Designing a minibinder against pyrrolidone-carboxylate peptidase

The target, pyrrolidone-carboxylate peptidase from Actinomycetes: MARVLMTGFAPFGGESVNPSWQAVSRVAARRADVAAVELPCEFSTSLPALRAAIEEHRPSLVVCVGQAGGRAEVTPERVAVNLIDARIPDNAGEQPVDVPVVPGGPAAYFTTLPVKACVAAIREAGVPASVSHTAGTYVCNQVFYGLMHLLPEFPGVRGGFVHVPFSPEQVAASGKAAPSLSVDRIADALEALADTAVKTTEDLVVSAGAEH

The starting design, a minibinder of 94 residues: SEELARAQRKVARQIARALEIANEQDRAAEGMGEEEARERRRRAARERAAEEVDDPDAVVKFQDDAEEFYGFIRKLNAGDPEIMRNLGKIRLYV

The site on the target combines strand residues, including V79, V81, A108 and F110, with loop residues such as R78, D98, A107 and the stretch from S132 to T134. The binder meets it with helices 1 and 3. All structures and outcomes here come from computation, and none is an experimental measurement. Each variant makes one swap in the binder's best design so far and is compared with that design.

1. What happens with N77T, in helix 3? The result is a large predicted loss. Binder N77 hydrogen-bonds to the backbone of target A107 and A108, and with threonine the model finds no reliable way to dock the binder. Threonine is shorter and lacks the amide, so it probably cannot reproduce those bonds.

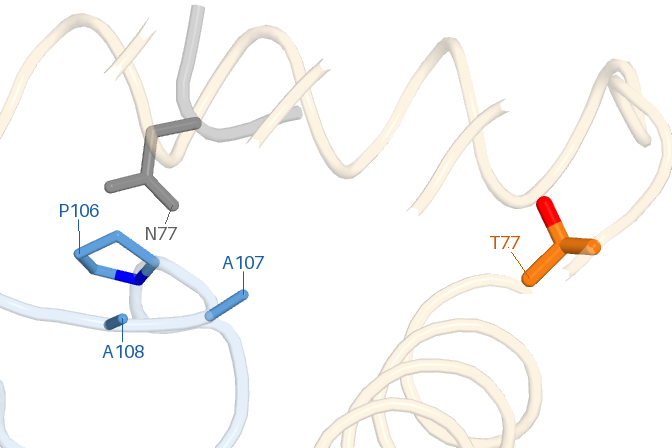
N77T is shown near target P106, A107 and A108, with the old side chain gray, the new one orange and target residues blue. In every panel, a dashed line is a polar contact in that particular model; some don't hold up in repeat predictions, and the text doesn't count them.

2. How does R6E, a charge reversal in helix 1, affect the design? It is predicted to be beneficial and is carried forward. Neither arginine nor glutamate makes a lasting contact with the target here, so contacts do not explain the gain. One possibility is that glutamate eases repulsion among the positive side chains in this part of the helix.

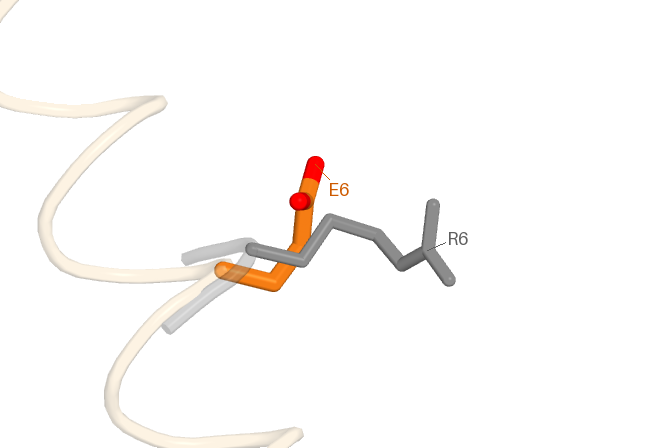
R6E is shown with no target residue close enough to be drawn.

3. What does A12R, in helix 1, do to predicted binding? The variant is far less likely to bind, by the model. Binder A12 only grazes target V81, N82 and L83, and the arginine version has no dependable placement. A light contact need not mean spare room: alanine may fit because its methyl group is about all the space allows.

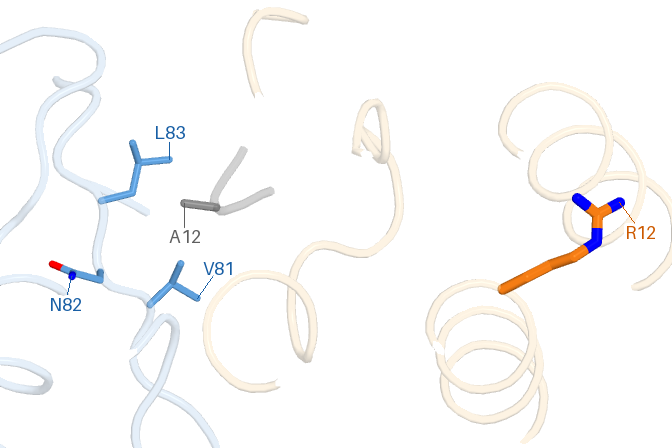
A12R is overlaid on the earlier design's pose, beside target V81, N82 and L83.

4. How does the design fare with L76Y, in helix 3? This swap is predicted to be highly damaging. Binder L76 rests against target A107, a simple meeting of nonpolar side chains, whereas tyrosine leaves the modelled complex uncertain. Its larger, rigid ring may be unable to settle where leucine does.

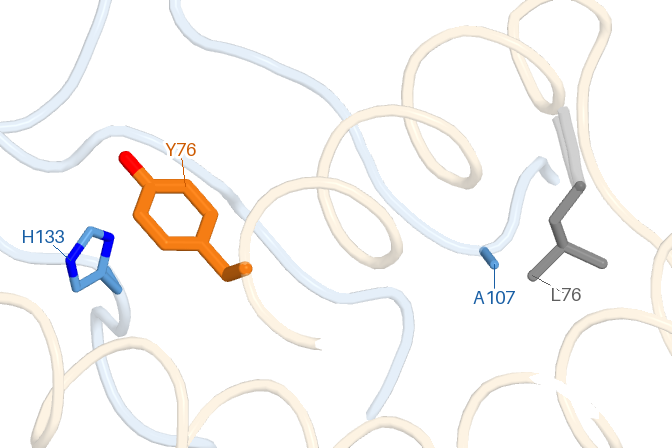
L76Y is overlaid on the earlier design's pose, with target A107 and H133.

5. What follows from L19Q, in helix 1? Predicted binding suffers a large loss. Binder L19 nestles against target V79, H133 and T134, and no trustworthy arrangement emerges with glutamine. The likely cost is placing a polar amide, which needs water or hydrogen-bond partners, where a nonpolar side chain fitted.

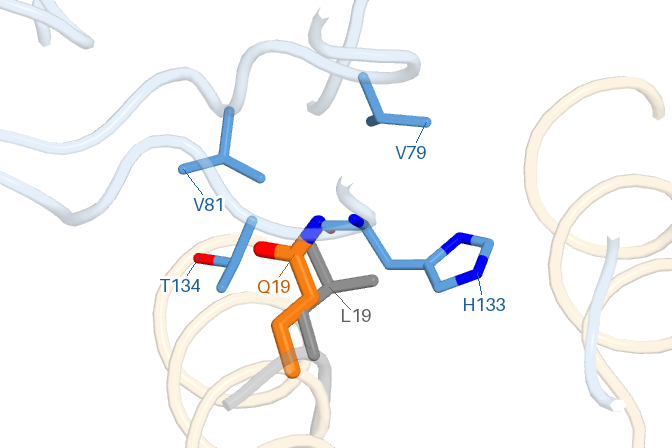
L19Q is shown among target V79, V81, H133 and T134.

6. And L19N, with a shorter amide at the same position? It too is predicted to be strongly deleterious. Leucine's contacts with target V79, H133 and T134 again give way to a complex the model cannot place with confidence. Two amides of different lengths fare alike, which suggests that this patch calls for nonpolar bulk.

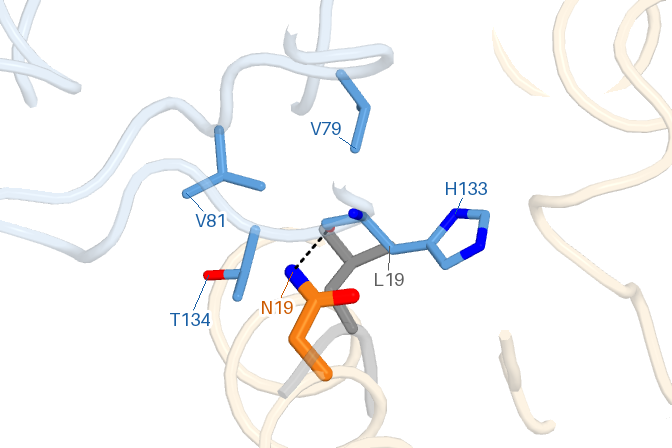
L19N appears with target V79, V81, H133 and T134.

7. What is the effect of L76I, which exchanges isomers in helix 3? The variant is less likely to bind, by the model, though the drop is smaller than with tyrosine. Leucine reaches target A107, while isoleucine holds no consistent contact. Isoleucine branches closer to the backbone, so both swaps at this position suggest that shape matters as well as hydrophobicity.

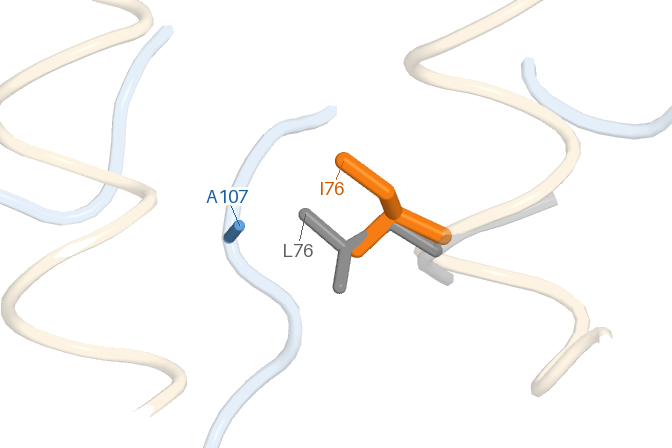
L76I is shown beside target A107.

8. How does R74K, which keeps a positive charge in helix 3, turn out? It brings a large predicted loss. Binder R74 lies against target F110 and near the like charge of target R78; lysine keeps the first contact and sheds the second. Elsewhere, binder N23 gains contact with target T134, and binder R13 stops packing against target D98. These changes do not readily explain so large a drop, although arginine's flat guanidinium group may suit the aromatic ring better.

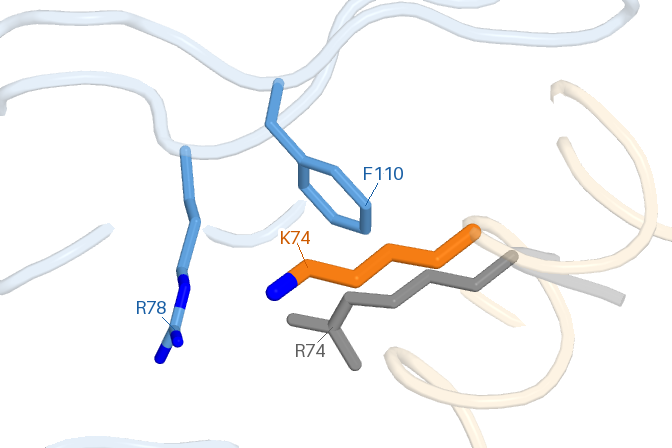
R74K is shown with target R78 and F110.

9. What comes of I15K, in helix 1? The swap is predicted to be severely damaging. Binder I15 makes a hydrophobic contact with target V81, and with lysine the binder's position becomes uncertain. Valine offers nothing to compensate a charge drawn out of water, which may account for the loss.

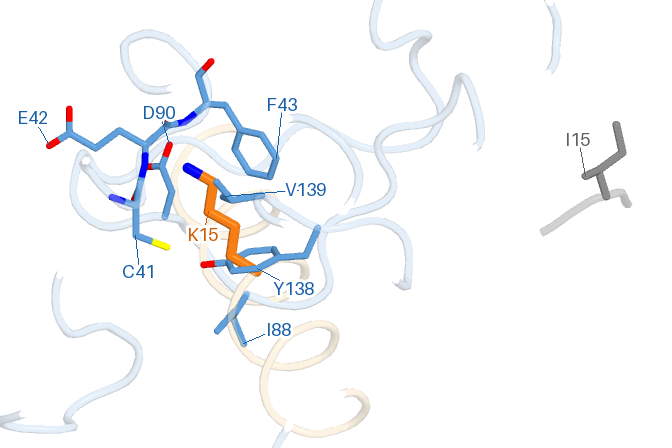
I15K is overlaid on the earlier design's pose, with target residues including E42, F43, D90 and Y138.

10. Where does F69L, in helix 3, leave the design? It is predicted to be advantageous, and it joins R6E in the best design so far. Neither phenylalanine nor leucine touches the target consistently, so direct contacts offer no explanation. The smaller side chain might let the binder's own helices fit together more comfortably.

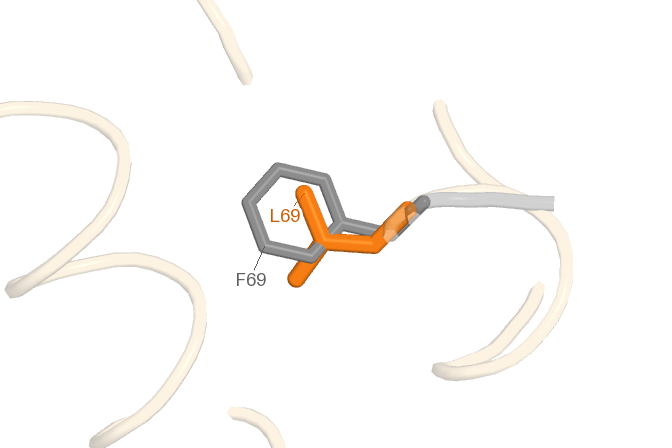
F69L is shown without target residues, as none lies near enough to draw.

11. What does the model make of N23V, in helix 1? It finds the variant much less likely to bind. Binder N23 hydrogen-bonds to target S132 and the backbone of target H133, and also leans on that histidine. Valine merely brushes target T134, and the binder shifts. Binder A12 now meets target A107, while binder L76 loses that contact and binder A22 and D26 lose theirs with target H133. The amide's bonds probably help hold the whole interface in register.

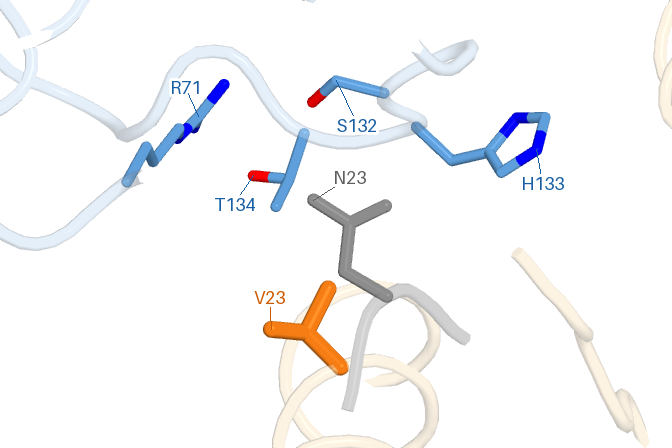
N23V is shown with target R71, S132, H133 and T134.

12. How does E20L, which removes a charge from helix 1, compare? It is predicted to be neutral and is not carried forward. Binder E20 only skims target T134, whereas leucine packs against it. The added contact brings no evident benefit, perhaps because it is offset by the loss of a well-solvated glutamate.

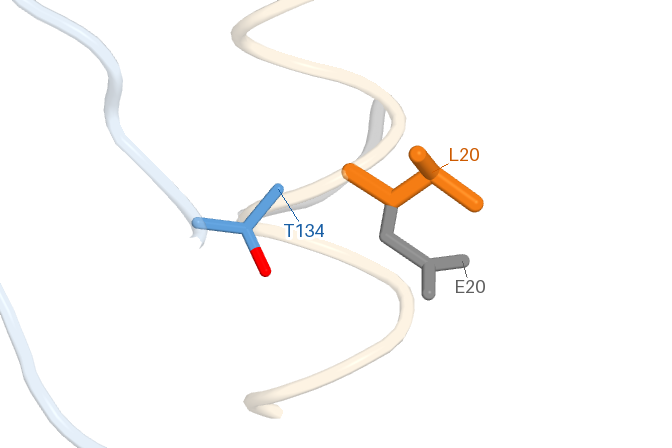
E20L is shown next to target T134.

13. What happens when Y70F removes a hydroxyl from helix 3? The outcome is a predicted loss. Both rings lie against target R78, V79 and F110, but tyrosine hydrogen-bonds to target H133, which phenylalanine can only touch. Binder A22 also loses contact with that histidine, and binder R74 is no longer close to target R78. The hydrogen bond seems to be worth more than any relief of charge repulsion.

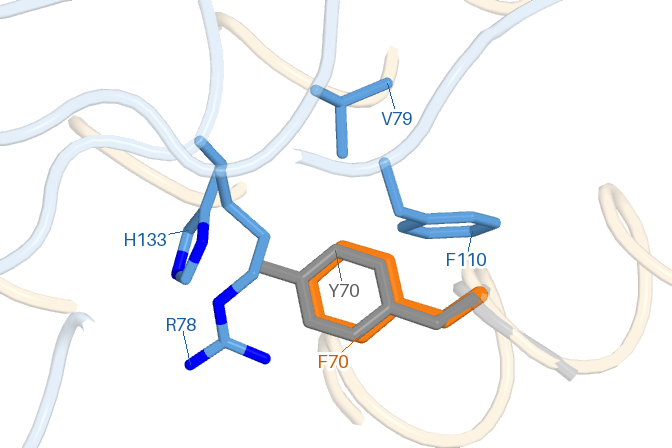
Y70F is shown among target R78, V79, F110 and H133.

14. How does N23I, with a larger nonpolar side chain than valine, fare in helix 1? It is predicted to be strongly deleterious. Isoleucine sits against target T134, but asparagine's bonds to target S132 and H133 are gone. The binder moves, and its L76 parts from target A107. As with valine, nonpolar contact appears to be a poor substitute for directional hydrogen bonds.

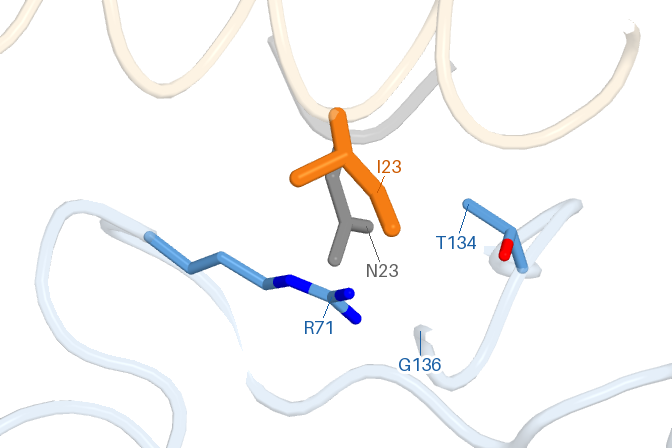
N23I is shown with the old binder overlaid on the new pose, near target R71, T134 and G136.

15. What results from I73W, in helix 3? By the model, binding becomes far less likely. Binder I73 presses against target F110, while the tryptophan variant yields no convincing complex. Aromatic rings can pair well, but the bulky indole probably overfills the space that isoleucine occupies.

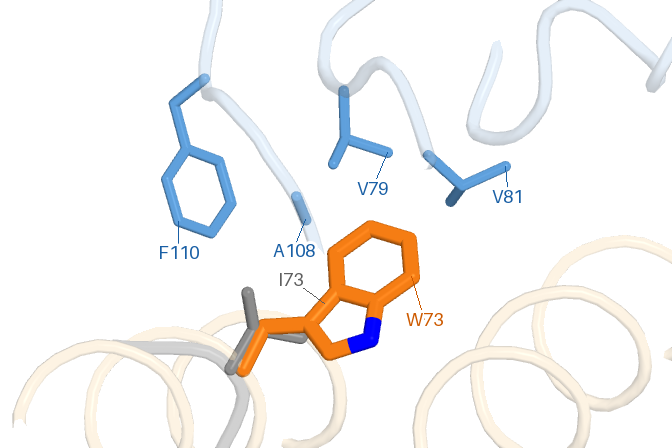
I73W is shown with target V79, V81, A108 and F110.

The best design overall carries R6E and F69L. Its interface is modelled with confidence, and it is predicted to be far more likely to bind than the starting design.

Its sequence: SEELAEAQRKVARQIARALEIANEQDRAAEGMGEEEARERRRRAARERAAEEVDDPDAVVKFQDDAEELYGFIRKLNAGDPEIMRNLGKIRLYV

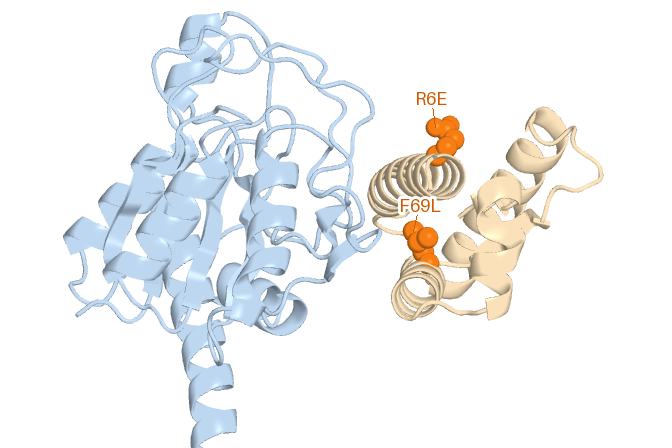
The whole final complex is shown with the target pale blue, the binder pale orange and the side chains changed by R6E and F69L as orange spheres.

The predictions favor a binder that holds the target's S132 to T134 loop with well-placed polar groups. That means asparagine at binder position 23, bonding to target S132 and the H133 backbone, and tyrosine at 70, bonding to target H133 while its ring covers target R78, V79 and F110. Asparagine at binder position 77 supplies another anchor, on the backbone of target A107 and A108. The final model also has a hydrogen bond from binder D26 to target H133, and salt bridges from binder R13 and E67 to target D98 and R78 respectively, though no variant tests those positions.

Around these anchors, the model prefers closely fitted side chains on the binder: leucine at 19 against target V79, H133 and T134, isoleucine at 73 and arginine at 74 against target F110, and leucine at 76 against target A107. It also favors keeping binder A12 small and I15 nonpolar.

The swaps it disfavors put charge or polarity at binder positions 12, 15 or 19, add large rings at 73 or 76, or take away the hydrogen bonds at 23, 70 or 77. Even conservative swaps such as L76I and R74K are predicted losses. Both predicted gains come from positions with no lasting target contact, so the predictions favor preserving the contact face and seeking improvement in the residues around and behind it.